The target was large ribosomal subunit protein bL17 from Wolbachia sp. subsp. Brugia malayi.

Target sequence: MKHKIKKRKLSRCTEHRLSMLKNLSISLINHEQIITTLPKAKELRPYVEKFITIAKNKNTLHGRRLLLSRLHNNKLVVDKLLNVLASRYQGCKGGYSRVMKFSTRKGDCASMAVIELVNRDVTAKGKVCDKNKEKNEVATKS

Starting minibinder sequence: QSPIERTIERVDSVNVGLYRLYRRLFFRKEKDPEKRAKYYDIIERMIPRLEKLEAELERLFAIEEALNQ

Modelled complex:
């Protein structure tokens, strides 16, 4: 019998939390921007980025089967990962997503966030996907 | 269609609406105070709906996991 659970995990089992993260990952891959609570967004970020990394490194039949098993056999999402997102971020070395805190009221402690894929318009600017603030000045001449 | 599938669709639908409002406030950087106030009012109504739906979905996942254990 569990005596103590971490504060952020106090109300939920680890396994239903993973099912929720899988569902949120599917939504994020489909829409590329979703809104959820800040704790969920922070946990979702490394989780969904792992799928993108798998798609980049194991764009093979084995990698496809792995992604399917982790994403509820959602073929459309897995195909998007392998055919669209893997290519989009192949040249990027930075994070593929970001979490942006978003408040419902000014002056309140916000508990909501937007998590989004970094969707670079590479064709419009002709620059790399990774828009680091410091490095952006170096690439402006290109 | 299962209760889980229906709840996922509802979460997705609310998220699409919030996503459009987020774009107007943050991507387009709306400056008109009246439009900003309207967008925040709608967001304030949609967020409690989203939280309730996410809580329902978490409960449904917990029930499904208990039945599979």
């Amino acid at each position: 019998m569990k005596h103590k659970i971490k504060k952020r995990k106090l109300s939920r089992c680890t396994e239903h939390r993973l099912s929720m993260l899988k569902n949120l990952s599917i939504s994020l891959i489909n829409h590329e921007q979703i809104i959820t609570t800040l704790p969920k967004a922070k946990e979702l970020r490394p989780y969904v980025e792992k799928f993108i990394t798998i798609a980049k490194n194991k764009n093979t039949l084995h990698g496809r089967r792995l992604l399917l098993s982790r994403l509820h056999n959602n073929k459309l999402v897995v195909d998007k990962l392998l055919n669209v997102l893997a290519s989009r971020y192949q040249g990027c070395k930075g994070g593929y997503s970001r979490v942006m805190k978003f408040s419902t009221r000014k002056g309140d402690c916000a508990s909501m966030a937007v998590i989004e894929l970094v969707n670079r318009d590479v064709t419009a600017k002709g620059k790399v996907c990774d828009k680091n603030k410091e490095k952006n000045e170096v690439a402006t001449k290109s | 269609q299962s209760p889980i599938e229906r709840t996922i669709e509802r979460v997705d639908s609310v998220n699409v609406g919030l996503y459009r409002l987020y774009r107007r406030l943050f991507f387009r950087k709306e400056k008109d105070p009246e439009k900003r106030a309207k967008y925040y009012d709608i967001i304030e109504r949609m967020i409690p709906r989203l939280e309730k739906l996410e809580a329902e979905l978490e409960r449904l996942f917990a029930i499904e996991e208990a039945l599979n254990q």

All structures were modeled, and the binding outcomes drawn from them were predictions rather than measurements.

## Candidate 1: E58D+E65K

Two replacements in the binder's second helix shortened one acidic side chain and reversed the charge of another. Their original contacts were unknown, since the starting design, the first baseline, could not be placed reliably on the target. The pair was predicted to destabilize the complex and was dropped. Placement remained uncertain, and neither replacement could be blamed alone.

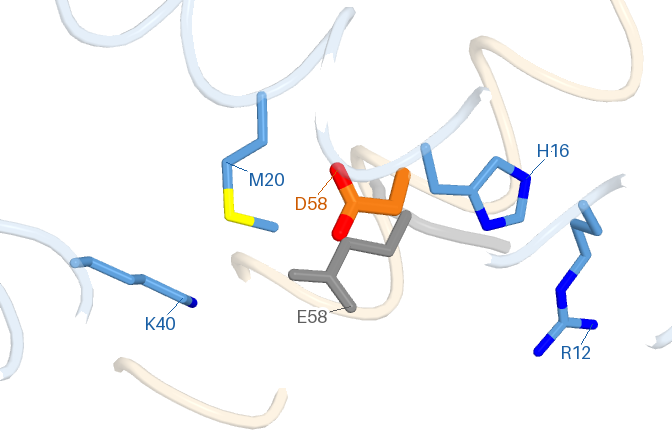
E58D, with the old side chain gray, the new one orange, and target R12, H16, M20 and K40 blue. Each close-up shows one of several predicted models, with close polar atoms joined by dashes; the description keeps to bonds found in a majority of the models.

## Candidate 2: Y19L

In the first helix, Y19L exchanged a tyrosine of uncertain contacts for a smaller, aliphatic residue. This was predicted to stabilize the complex greatly, and the candidate became the baseline. The binder now had a defined position, with L19 against target Q33 and I35. Leucine probably fitted a surface that accommodated the phenol ring poorly.

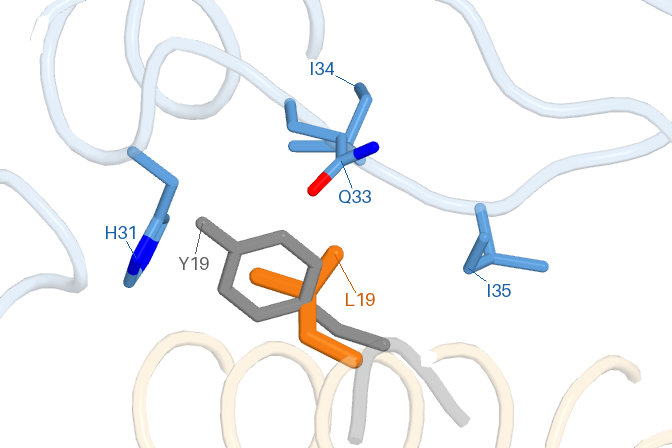
Y19L with target H31, Q33, I34 and I35.

## Candidate 3: I47S

I47S put a small hydroxyl side chain where a second-helix isoleucine had rested on target M112. Predicted stability was about unchanged, and I47 stayed. In a shifted pose, serine still met M112 and hydrogen-bonded to target R105. Binder E44 and P48 also reached R105, and binder E51 met target T37. These gains may have offset the lost hydrophobic bulk.

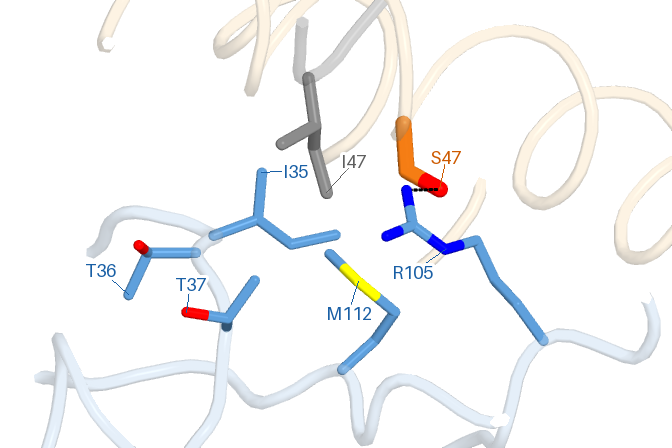
I47S with target T37, R105 and M112.

## Candidate 4: E54K

E54K reversed the charge of a second-helix glutamate that grazed target L24 and K40. It was predicted to destabilize the complex severely, and the binder lost its defined placement. Repulsion between the new lysine and target K40 was a plausible cause.

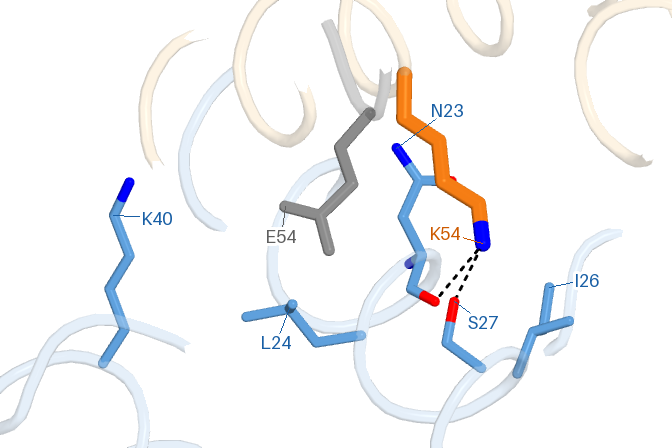
E54K with target N23, L24, S27 and K40.

## Candidate 5: L57F

The second-helix leucine enlarged by L57F had only brushed target N23. A large destabilization of the complex was predicted. The binder moved, and the ring made just a glancing contact with target M20, suggesting that its bulk disturbed the fit without adding useful packing.

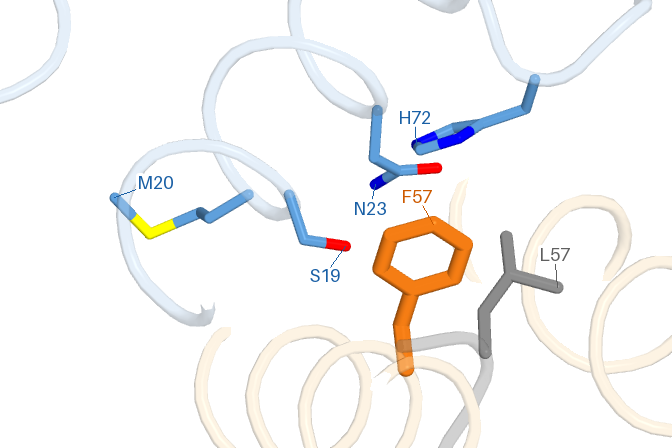
L57F with target S19, M20, N23 and H72.

## Candidate 6: E58W

Binder E58 lay against target H16 and M20, and E58W substituted a large, neutral indole. The replacement was predicted to destabilize the complex strongly. Tryptophan contacted target R12, E15, H16 and S19 and hydrogen-bonded to the E15 backbone, while a shift brought binder Y40 to target S103 and binder E51 to target K40. The added contacts apparently could not compensate for the lost charge or altered pose.

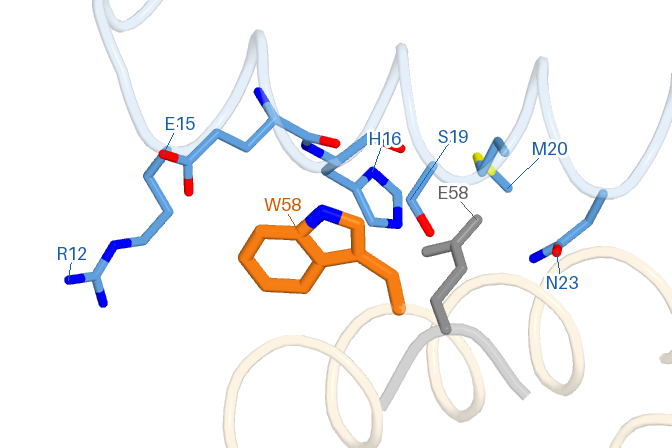
E58W with target R12, E15, H16 and S19.

## Candidate 7: E58Q

E58Q neutralized the same glutamate beside target H16 and M20 while preserving its length. The amide was predicted to destabilize the complex. It kept the H16 contact but traded M20 for target S19. Because the shape changed so little, the result suggested that negative charge mattered here.

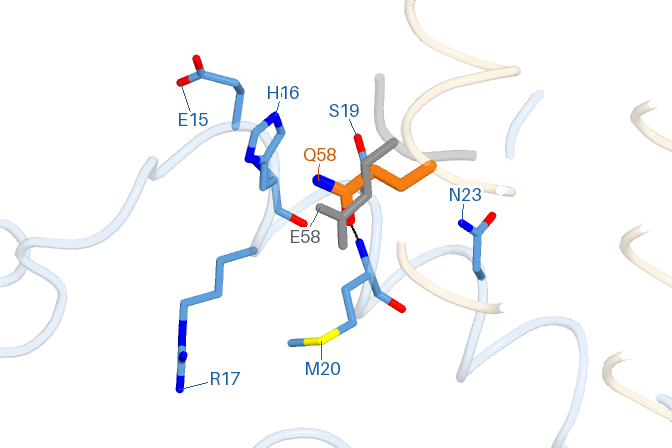
E58Q with target H16, S19 and M20.

## Candidate 8: E58N

With E58N, the side chain facing target H16 and M20 became both neutral and shorter. The predicted effect was to destabilize the complex greatly, so E58 remained. The binder repositioned: N58 hydrogen-bonded to target S19 and H72 and touched N23, while binder D12 met target H31. The site seemed to prefer glutamate's charge and reach together.

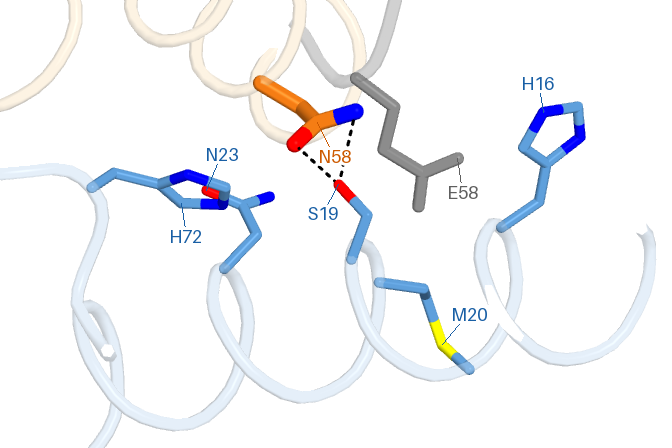
E58N with target S19, N23 and H72.

## Candidate 9: I43F

I43F introduced an aromatic ring where a second-helix isoleucine leaned on target F102. It was predicted to stabilize the complex and joined Y19L in the baseline. F43 retained the F102 contact, and binder L19 additionally reached target V114. Ring-to-ring packing probably helped seat both helices on this hydrophobic patch.

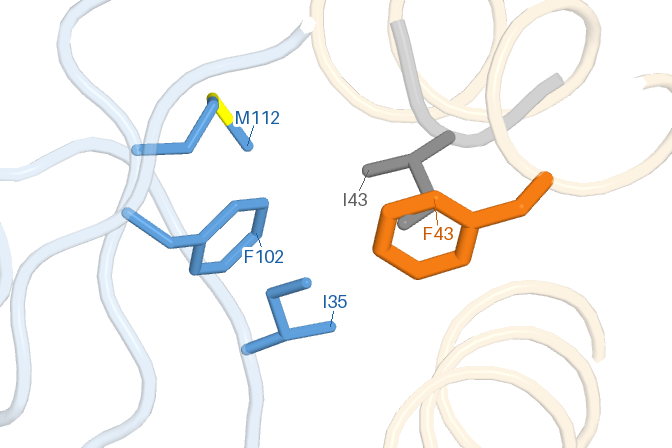
I43F with target I35, F102 and M112.

## Candidate 10: D12L

D12L made a first-helix position nonpolar where aspartate had hydrogen-bonded to target S27. Modeling indicated that it would sharply destabilize the complex. Leucine only skimmed target N23 and S27, and the pose changed. Binder Y22 and F43 gained contact with target I35, but binder L19, L50 and E51 lost target V114, I35 and M112, respectively. The hydrogen bond may have held the helices in register.

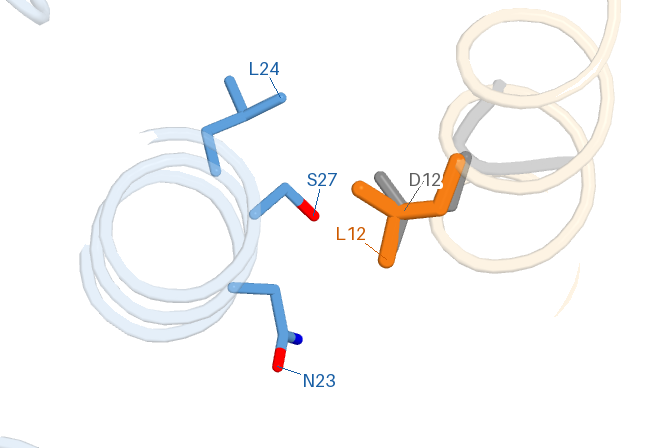
D12L with target N23, L24 and S27, the old binder overlaid on the new pose.

## Candidate 11: R24D

R24D reversed the charge of a first-helix arginine that had no consistent target partner. It was predicted to destabilize the complex substantially. Aspartate found no partner either, yet the binder shifted and its I47 left target F102. Direct contacts did not explain the result, though aspartate's low helix propensity may have contributed.

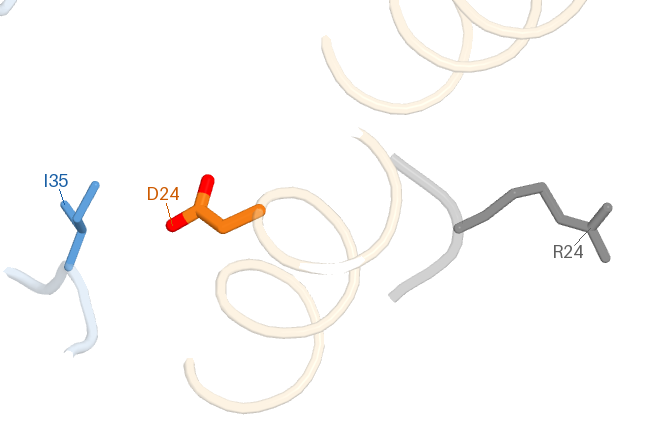
R24D with target I35, the old binder overlaid on the new pose.

## Candidate 12: L18K

L18K placed a charge on the first helix where leucine lightly touched target I35. Severe destabilization of the complex was predicted, and no reliable binding arrangement emerged. So slight a contact hardly accounted for this; leucine may also have supported the binder's own fold.

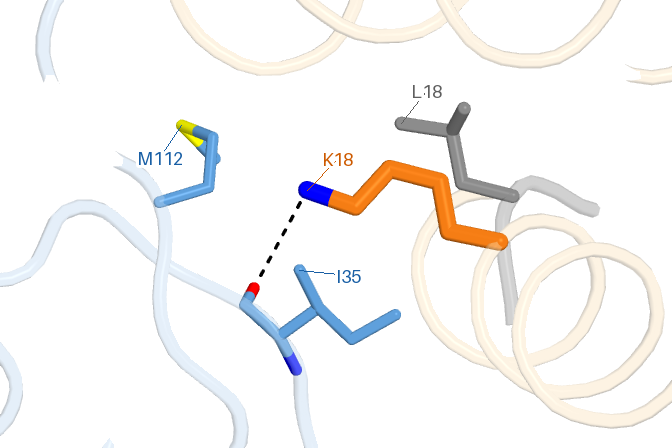
L18K with target I35 and M112.

## Candidate 13: G17S

G17S added a small side chain at a first-helix position without persistent target contact. It was predicted neither to stabilize nor to destabilize the complex appreciably, and was not retained. Serine likewise engaged nothing steadily, which probably explained the tolerance.

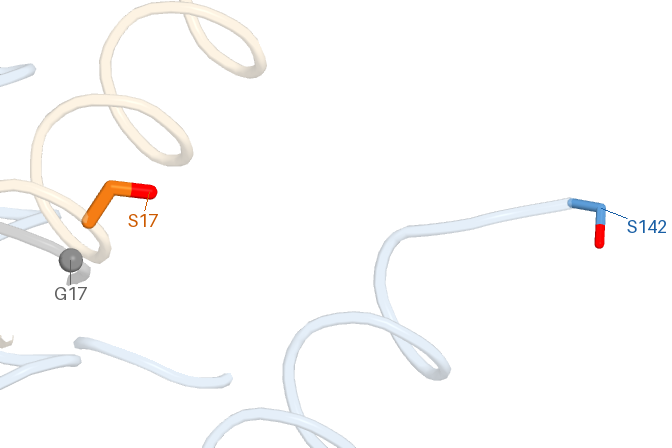
G17S with target S142.

## Candidate 14: L18S

L18S made the leucine at the edge of target I35 small and polar. This candidate was predicted to destabilize the complex greatly and could not be positioned with confidence. Since lysine and serine fared alike, loss of hydrophobic packing was the likely common cause.

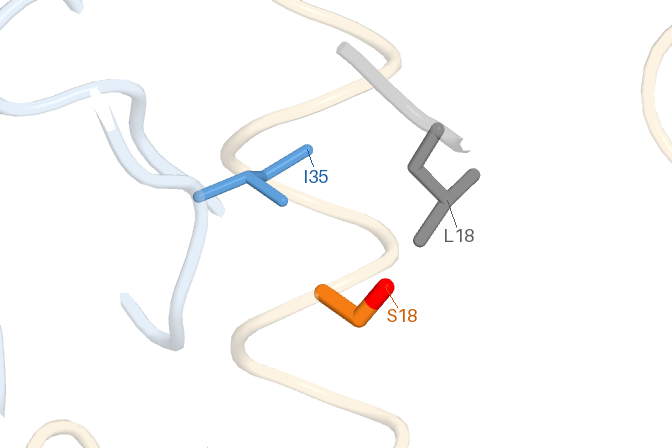
L18S with target I35, the variant overlaid on the earlier design's pose.

## Candidate 15: D12N

D12N converted the aspartate bonded to target S27 into its amide. The complex was predicted to be about as stable as the baseline, which kept D12. Asparagine preserved the hydrogen bond. Set beside D12L, this suggested that polar pairing mattered more than charge.

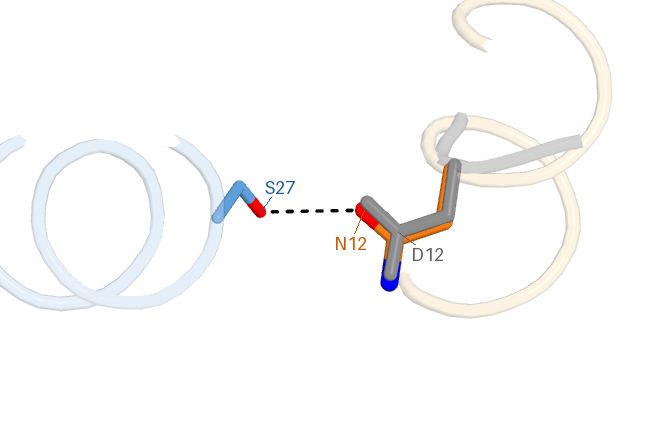
D12N with target S27.

## Candidate 16: E54I

In this baseline, binder E54 contacted target M20, hydrogen-bonded to T36 and formed a salt bridge with K40. E54I substituted a branched hydrocarbon. Little change in stability was predicted, and glutamate stayed. Isoleucine lay against target T36 and K40, perhaps making up in packing for the polar bonds. The penalty for E54K therefore seemed to come from adding lysine more than from losing the acid.

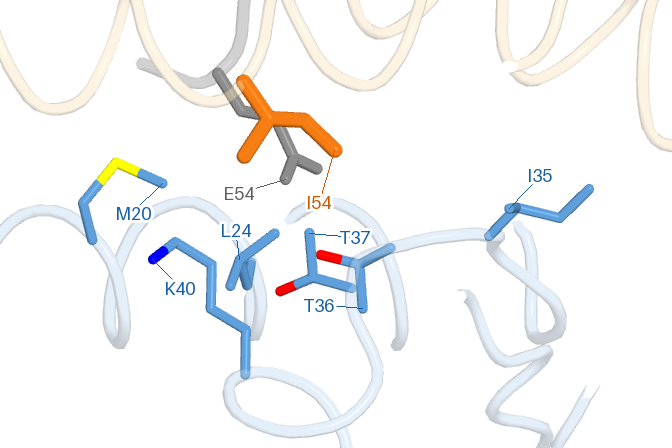
E54I with target M20, T36 and K40.

## Candidate 17: Y40A

Y40A removed a second-helix ring that rested against target R105. It left predicted stability essentially level and was not carried forward. Alanine scarcely reached R105, and binder L19 lost target V114, so neither contact appeared essential.

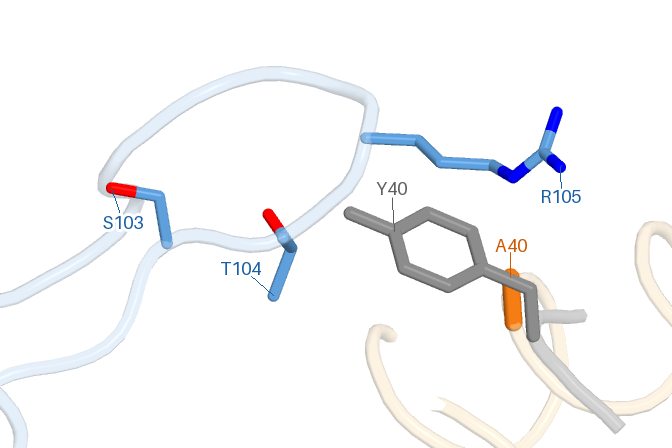
Y40A with target S103, T104 and R105.

## Candidate 18: N15H

Binder N15, in the first helix, sat against target I34 and I35 and hydrogen-bonded to the I35 backbone. N15H, which exchanged its amide for an imidazole, was predicted to destabilize the complex. Histidine kept I34 but bonded to target S27 instead. As the pose moved, binder Y22 gained target I35 and binder F26 gained F102 and S103, while binder I8 lost target N23 and binder L19 lost I34 and V114. The backbone bond had probably aligned the helix with the target strand.

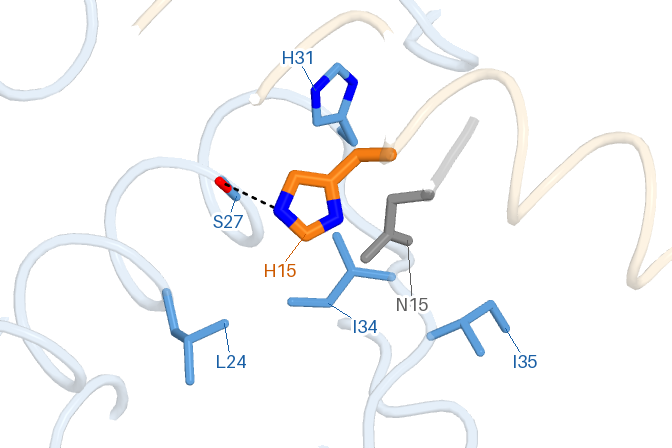
N15H with target S27, I34 and I35.

## Candidate 19: F27E+E51V

F27E made a first-helix phenylalanine with no regular target contact acidic, while E51V made a second-helix glutamate against target M112 nonpolar. Together they were predicted to stabilize the complex, and both entered the baseline. E27 hydrogen-bonded to target Q33, despite lying near the similarly charged target E116, and V51 rested on M112. Binder F43 gained target I35, while binder L19 lost V114. Both the new bond and a better hydrophobic match to methionine were plausible benefits, but neither replacement was tested alone.

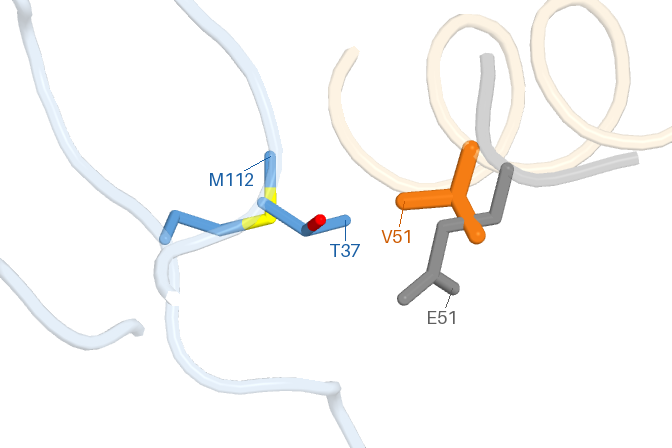
E51V with target T37 and M112.

## What the predictions favored

Candidate 19 was the best design overall. It carried Y19L+F27E+I43F+E51V, had a confidently modeled interface, and was predicted to form a far more stable complex than the start.

Final sequence: QSPIERTIERVDSVNVGLLRLYRRLFERKEKDPEKRAKYYDIFERMIPRLVKLEAELERLFAIEEALNQ

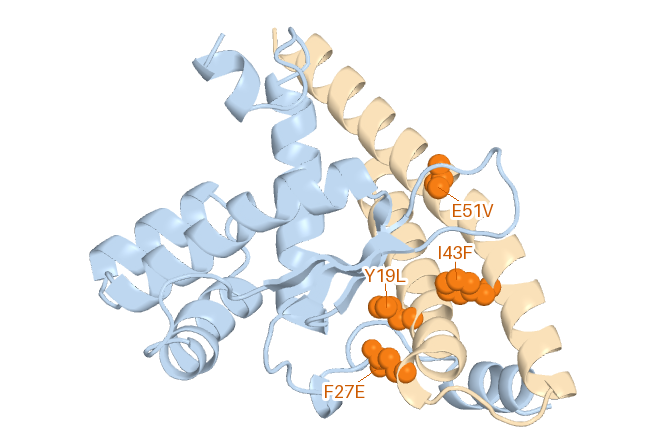
The final complex, with the target pale blue, the binder pale orange and side chains differing from the start as orange spheres.

The predictions favored hydrophobic coverage of target I35, F102, M112 and V114. Binder L19, Y22, F43, I47, L50 and V51 supplied it, with the clearest evidence for leucine at 19 and phenylalanine at 43. Alongside this patch, they favored compact polar groups: asparagine at 15 for the target I35 backbone, and aspartate or asparagine at 12 for target S27. Binder R23 and E27 added hydrogen bonds to target Q33, and binder E44 paired with target R105, although their separate contributions were untested.

Farther along the second helix, binder L57, F61, A62 and E65 lay along the target helix bearing H16 and M20. Glutamate was preferred at 58, where it ultimately formed a salt bridge with target K40, while position 54 accepted glutamate or isoleucine.

The predictions disfavored lysine at binder position 54, neutral substitutes at 58, polar residues at 18, leucine at 12, aspartate at 24, and larger rings at 15 or 57. Above all, they favored side chains that kept both helices seated, since extra contacts gained by shifting the binder brought no predicted benefit.